# Antibody mutants against very short patch repair endonuclease

The target is a bacterial very short patch repair endonuclease: MDKFSTTKRSEIMAQIRAKDTKPEKIVRSLLHKMGFRFRIHRSDLPGTPDIVLPRHKTIIFVHGCFWHFHEGCKEAILPKTNTEYWREKLYKNIKRDQINNQELEKIGWNVLEIWECEIQDLRILSTKIKENIKI

The starting antibody Fv, numbered sequentially along each chain: VH: EVQLVESGGGLVQPGGSLRLSCAASGFTLEFYWIHWVRQAPGKGLEWVARISTHQGDIRYADSVKGRFTISADTSKNTAYLQMNSLRAEDTAVYYCSRLNKSRTRPGRVWGQGTLVTVSS VL: DIQMTQSPSSLSASVGDRVTITCRASQDILFRLAWYQQKPGKAPKLLIYSFLLRPSGVPSRFSGSRSGTDFTLTISSLQPEDFATYYCQQNWGGVSTFGQGTKVEIK

In silico complex, binder last:
Amino acid sequence: MDKFSTTKRSEIMAQIRAKDTKPEKIVRSLLHKMGFRFRIHRSDLPGTPDIVLPRHKTIIFVHGCFWHFHEGCKEAILPKTNTEYWREKLYKNIKRDQINNQELEKIGWNVLEIWECEIQDLRILSTKIKENIKI
Amino acid sequence: EVQLVESGGGLVQPGGSLRLSCAASGFTLEFYWIHWVRQAPGKGLEWVARISTHQGDIRYADSVKGRFTISADTSKNTAYLQMNSLRAEDTAVYYCSRLNKSRTRPGRVWGQGTLVTVSS
Amino acid sequence: DIQMTQSPSSLSASVGDRVTITCRASQDILFRLAWYQQKPGKAPKLLIYSFLLRPSGVPSRFSGSRSGTDFTLTISSLQPEDFATYYCQQNWGGVSTFGQGTKVEIK
Repeated sequence: MDKFSTTKRSEIMAQIRAKDTKPEKIVRSLLHKMGFRFRIHRSDLPGTPDIVLPRHKTIIFVHGCFWHFHEGCKEAILPKTNTEYWREKLYKNIKRDQINNQELEKIGWNVLEIWECEIQDLRILSTKIKENIKI
Repeated sequence: EVQLVESGGGLVQPGGSLRLSCAASGFTLEFYWIHWVRQAPGKGLEWVARISTHQGDIRYADSVKGRFTISADTSKNTAYLQMNSLRAEDTAVYYCSRLNKSRTRPGRVWGQGTLVTVSS
Repeated sequence: DIQMTQSPSSLSASVGDRVTITCRASQDILFRLAWYQQKPGKAPKLLIYSFLLRPSGVPSRFSGSRSGTDFTLTISSLQPEDFATYYCQQNWGGVSTFGQGTKVEIK
């Protein structure tokens, strides 16, 4: 059974494209509480990163698990309806993410990807941040 | 630094048991998929099992179902593979590994492996 | 379990050659294929994940592609350090399997 109707998919796509999403706000709030200084929305960098930590030379992307196809995640399931459409869409997103991340790495940035499924448990999120960002 | 260290391998007779350990350092094991992969001498890689303690998800290869049990002790940051009813074909180097899902620092962290020999 | 049929089982090539290794899945595994390199006495090293993504530190001469259930690892210009055995791995549906391996020998 297809998990998403056409209308539900349109709503998901609109939420994914919005700036200042709920997952993004949660990550920023945690970073602030942890004492990090950061900037947002750097359109001069590949991928227009959600969050930038200049002191730590670190870029943070906050990704929806379906749209960016989080490998190994329950949310990353290929829909059974319009399967080839979604396969090509997700392939394009994976490739674009790879290109952006590689370009950022080439110019000296460390890239950390935070997934929607990881923000629901702040213990997990804070641990991932500490393990991947050197102070 | 992220590290995995396997231990507990050795010589055991068919029908016997061994418990392998996979001690993690540099990361919180509970929050990652931990896999066991084995390689018989001169042979290819064979996936054995995986665990996600956080997601409560455990999976086994058909070749070991009912005989092997994967587990973790989060207080010790260590995963285990309990191997029962061992057979000659279970002879292998056993690796534990963790998959880093980051697209810029993805990599599978592997331990050094521990040899299990099942022989009369 | 999903079967992974890897070919060839071995090959010989010269430095500078373009090398391709193919892995076919017995059913649709979407994007969930990885390629590994293993040298004697060493643990395997991840080369490609999600069939096309290259981790940092892996040379750009390594690339992956897909056509249906056929997956290909390409080494665009073989180097002396690329002498190794290569494995594909699928991880669809929570269970994983490896191909039988391809030994690449430098002439």

All structures and mutation effects here come from computational prediction, not from measurement.

## The heavy-chain loops and CDR-L2

The first mutant combines heavy-chain H54Q, K101T and R105N, and predicted binding is reduced. In the parent, H54 rests on target I124, K101 grazes target H70, and R105 hydrogen-bonds to target N110. The mutant cannot be placed reliably on the target, so its contacts offer no explanation.

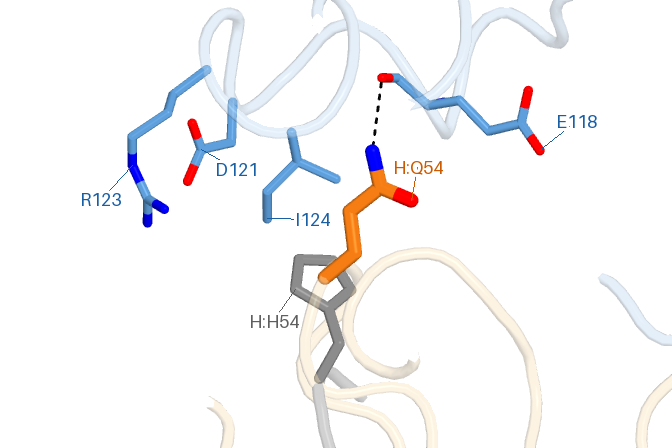
Heavy-chain H54Q near target E118, D121, R123 and I124, with the old side chain gray, the new one orange and target residues blue. In every panel, a dashed line is a polar contact in that particular model; the discussion ignores those that don't recur across predictions.

With heavy-chain F31L and light-chain F51L, predicted affinity rises sharply. Heavy-chain L31 keeps the phenylalanine's contacts with target I124 and T127 and adds K128, perhaps because a compact, branched side chain sits better against this helix. Light-chain L51 has only slight contact with target Y91, but light-chain R32 gains a salt bridge to target E71. The pair cannot be separated here, and both mutations enter the parent.

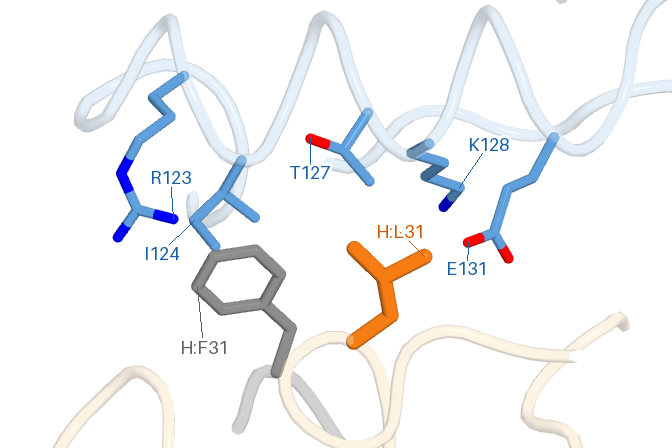
Heavy-chain F31L beside target R123, I124, T127, K128 and E131.

Light-chain L52D and L53T leave predicted binding essentially unchanged. The leucines lie against target K95 and Q98. In their place, D52 forms a salt bridge with K95 and a hydrogen bond to target Y91, while T53 hydrogen-bonds to K95 and Q98. These bonds may only repay the cost of shedding water and losing the light-chain R32 salt bridge. The parent is kept.

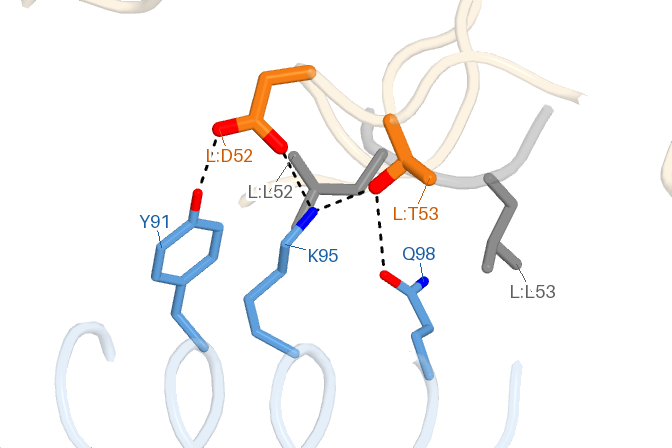
Light-chain L52D and L53T with target Y91, K95 and Q98.

The heavy-chain F27A and R105Y mutant underperforms in silico. Position 27 only brushes target E131 with either side chain. Arginine 105 forms a salt bridge with target E105, whereas the uncharged tyrosine finds no stable partner. That loss is a plausible cause, though removing F27 could also loosen CDR-H1.

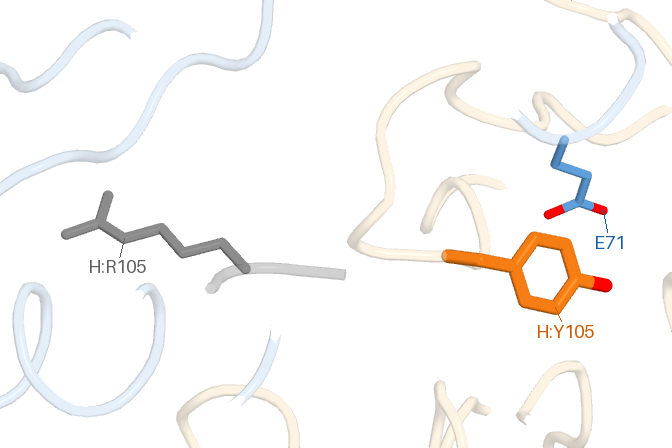
Heavy-chain R105Y near target E71, with the old binder laid onto the new pose.

Predicted affinity holds about level with heavy-chain T104D and light-chain Y49I. The aspartate gives up the threonine's marginal contact with target N101 and E105, and the framework isoleucine scarcely reaches target E71, which the tyrosine lay against. E71 trades its salt bridge with light-chain R32 for a hydrogen bond with light-chain N91, possibly an even exchange. Neither mutation is retained.

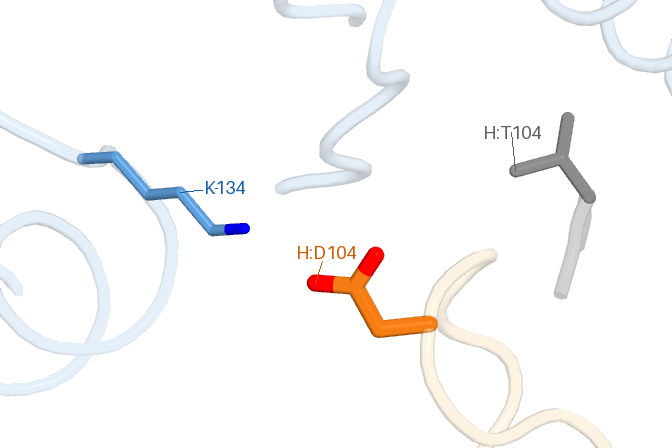
Heavy-chain T104D near target K134, with the old binder laid onto the new pose.

Heavy-chain H54W and T104A come next, and the modelled interface improves. Histidine 54 reaches only target I124, while the broader tryptophan ring also covers C117 and E118. Heavy-chain W33 gains contact with target H70 and C73. A104 remains as peripheral as the threonine, so the added burial around the tryptophans is the likelier explanation, though it is not isolated. This mutant becomes the parent.

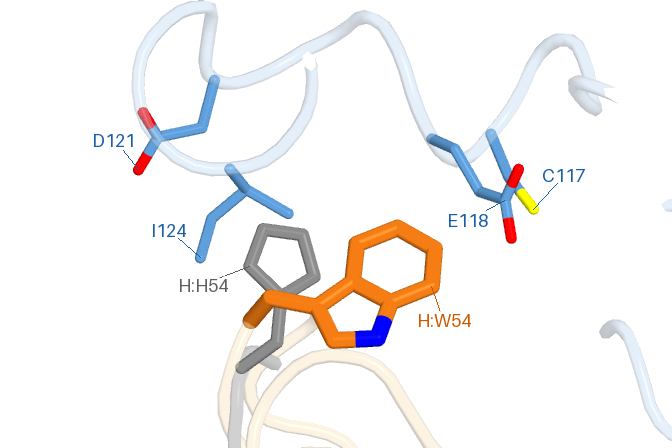
Heavy-chain H54W with target C117, E118, D121 and I124.

## CDR-L1, CDR-H1 and their partners

Light-chain D28E and L30F make a mutant that is less likely to bind, by the model. E28 preserves the salt bridge to target R87, and F30 extends the leucine's contact with target L78 to F69, R87 and L90. However, heavy-chain K101 loses its hydrogen bond to the target E71 backbone, and heavy-chain R103 no longer lies against target E113. The larger side chains may shift the antibody at CDR-H3's expense.

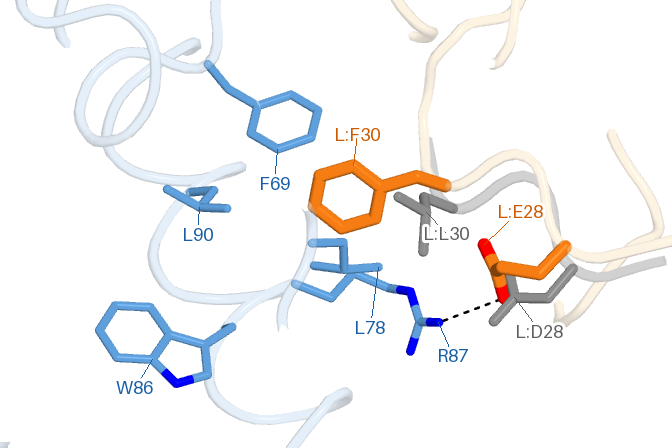
Light-chain D28E and L30F among target F69, L78, W86, R87 and L90.

For heavy-chain L31Y with light-chain L30S, predicted affinity falls steeply. Y31 gains a hydrogen bond to target R123 and keeps I124 and T127, but loses K128. S30 still touches target L78, with less nonpolar surface to offer. Heavy-chain W33, R50 and K101 all lose contacts with the target's E71–C73 loop, suggesting a disturbance beyond the mutated sites.

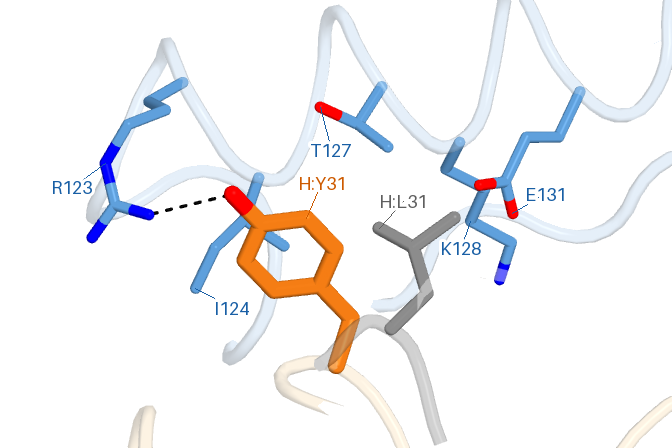
Heavy-chain L31Y beside target R123, I124, T127, K128 and E131.

Predicted binding is also greatly reduced by heavy-chain L31F with light-chain L53I. I53 meets target Q98 just as leucine does. F31, like the tyrosine, contacts target R123 instead of K128, and heavy-chain W33 loses target H70 and C73. An aromatic ring at position 31 seems to seat CDR-H1 less well, although the isoleucine may contribute.

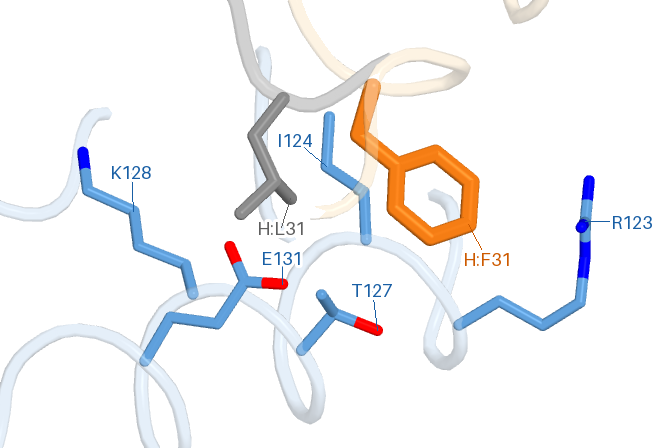
Heavy-chain L31F against target R123, I124, T127, K128 and E131.

With heavy-chain T28N and W54V plus light-chain L33N, the modelled interface deteriorates. N28 retains the backbone hydrogen bond to target E131 but lacks the threonine's side-chain bond. The small V54 touches only target I124, uncovering C117 and E118, and heavy-chain W33 again loses target H70 and C73. Light-chain position 33 has no stable target contact either way, though a polar residue could unsettle its loop. Any of the three may be responsible.

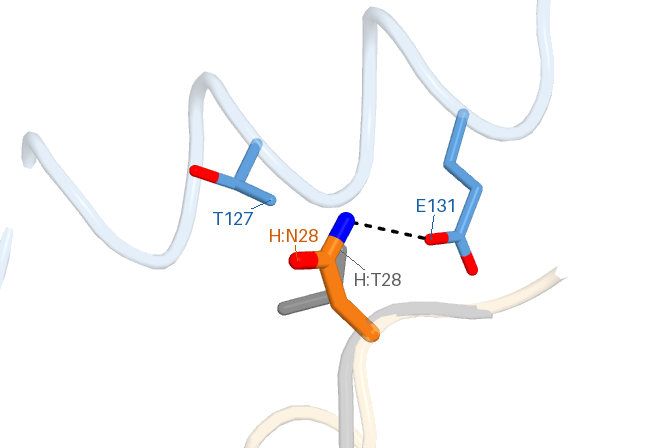
Heavy-chain T28N with target T127 and E131.

The heavy-chain Y32K and R59Y mutant underperforms badly in silico. K32 turns a glancing contact with target E131 into a salt bridge, but heavy-chain T28 loses its side-chain bond to that glutamate, and heavy-chain L31 loses target T127. Y59 drops the arginine's faint contact with target K74. The new charge pair may come at the cost of the existing CDR-H1 fit.

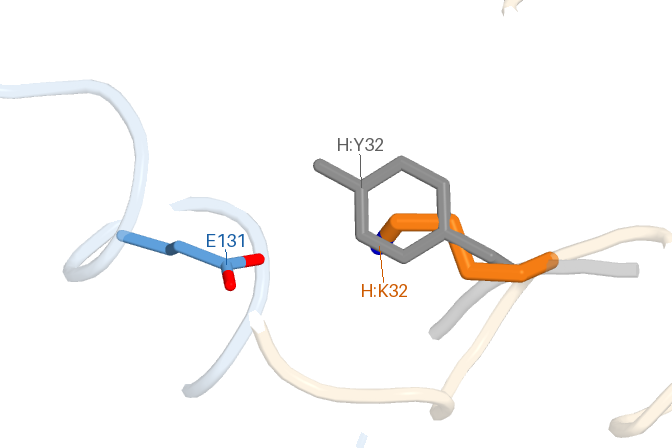
Heavy-chain Y32K next to target E131.

## The E71 loop and the flanking helices

Heavy-chain K101E with light-chain L51I lowers predicted affinity. The lysine donates a hydrogen bond to the target E71 backbone, whereas glutamate cannot and puts a negative charge beside that acidic residue. I51 also loses the leucine's contact with target Y91. Both repulsion and lost packing could contribute.

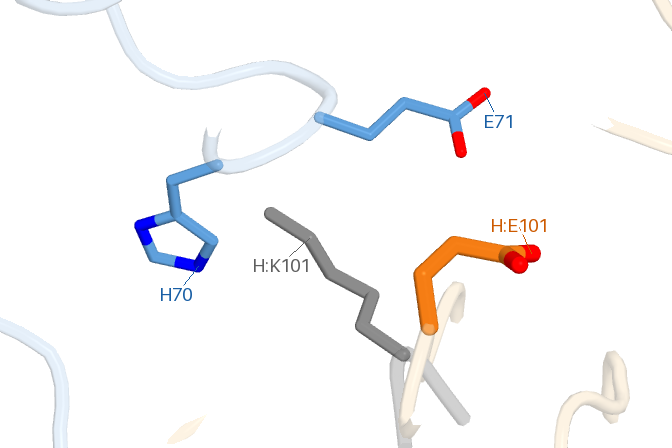
Heavy-chain K101E near target H70 and E71.

Heavy-chain L31M and light-chain D28L leave the antibody far less likely to bind, by the model. M31 touches the same target residues as leucine, I124, T127 and K128, so its contacts do not explain the drop. L28 lies against target R87 but cannot pair with its charge. Nearby, light-chain L30 loses target L78 and light-chain F31 loses target F69, suggesting that the aspartate's salt bridge helps position CDR-L1.

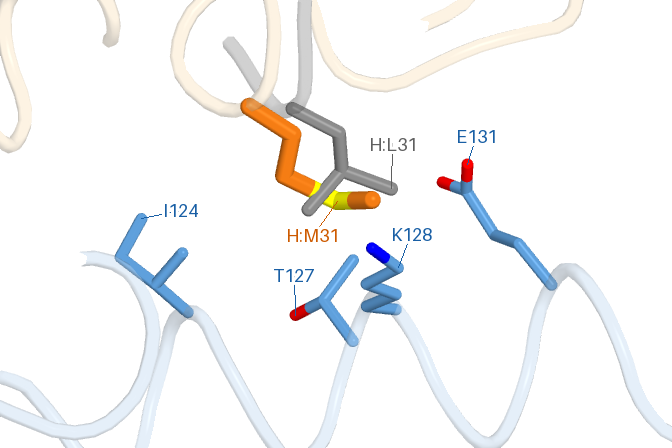
Heavy-chain L31M with target I124, T127, K128 and E131.

A mutant carrying light-chain L30I, S50F and S56L outperforms the parent in silico. Serine 50 offers a hydrogen bond to target E71. Phenylalanine instead lies against target F69, E71 and I94, with a backbone hydrogen bond to Y91. L56 reaches target Q102, where serine has no lasting contact, and I30 stays on target L78. Filling the partly hydrophobic space between the loop and the helix plausibly helps, but the credit cannot be divided. All three mutations are carried forward.

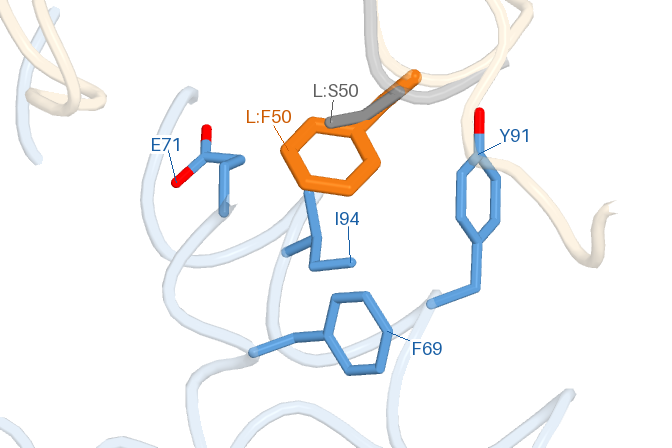
Light-chain S50F among target F69, E71, Y91 and I94.

Predicted binding is reduced with heavy-chain W54H and light-chain I30F. Histidine keeps only target I124, losing the tryptophan's cover of C117 and E118 and its hydrogen bond to the C117 backbone. Heavy-chain W33 loses target E71 and C73. F30 again spreads from target L78 onto F69, R87 and L90, while light-chain F31 loses L90, so the neighboring rings may compete. The parent stands.

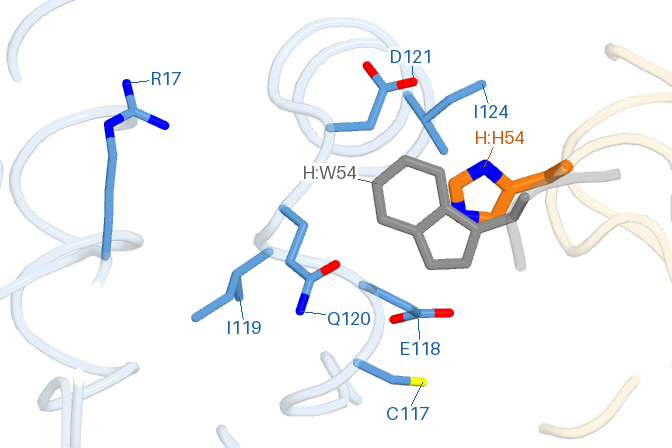
Heavy-chain W54H near target C117, E118, D121 and I124.

## What the target wants from a binder

The best design carries heavy-chain F31L, H54W and T104A and light-chain L30I, S50F, F51L and S56L. Its interface is confidently modelled, and its predicted binding is greatly improved over the start.

Its sequence is: VH: EVQLVESGGGLVQPGGSLRLSCAASGFTLELYWIHWVRQAPGKGLEWVARISTWQGDIRYADSVKGRFTISADTSKNTAYLQMNSLRAEDTAVYYCSRLNKSRARPGRVWGQGTLVTVSS VL: DIQMTQSPSSLSASVGDRVTITCRASQDIIFRLAWYQQKPGKAPKLLIYFLLLRPLGVPSRFSGSRSGTDFTLTISSLQPEDFATYYCQQNWGGVSTFGQGTKVEIK

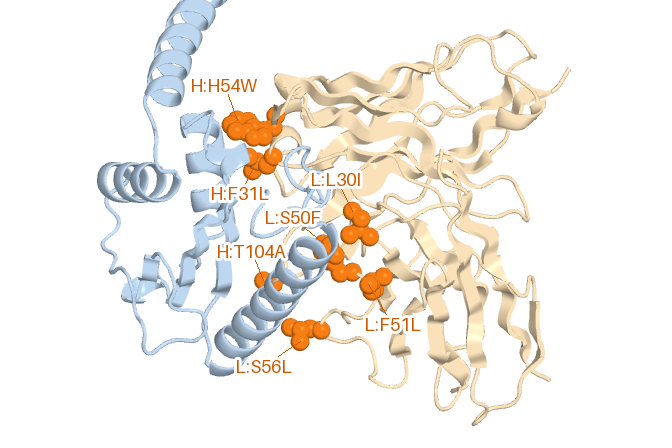
The final complex, with the target pale blue, the binder pale orange and side chains that differ from the start as orange spheres.

Although no mutation is tested alone, the predictions favor nonpolar side chains sized to their sites. On the heavy chain, that means leucine at 31 against target I124, T127 and K128, and tryptophan at 54 over target C117 and E118, with W33 on the target's H70–C73 loop. On the light chain, it means aromatic rings at 31 and 50 against target F69 and I94, a branched aliphatic residue at 30 on target L78, and leucines at 51 and 56 beside target Y91 and Q102.

The favored designs also keep their polar anchors. Heavy-chain R103, never varied, pairs with target D97 and hydrogen-bonds to the backbone of H68 and F69. Heavy-chain T28 bonds to target E131, heavy-chain E30 and R105 pair with target R123 and E105, and light-chain D28 pairs with target R87.

The predictions argue against rings at heavy-chain 31 or light-chain 30, smaller residues at heavy-chain 54, negative charge at heavy-chain 101, and loss of the charge at light-chain 28 or heavy-chain 105. Added contacts or salt bridges are not enough in themselves, especially when neighboring residues lose their hold on the target.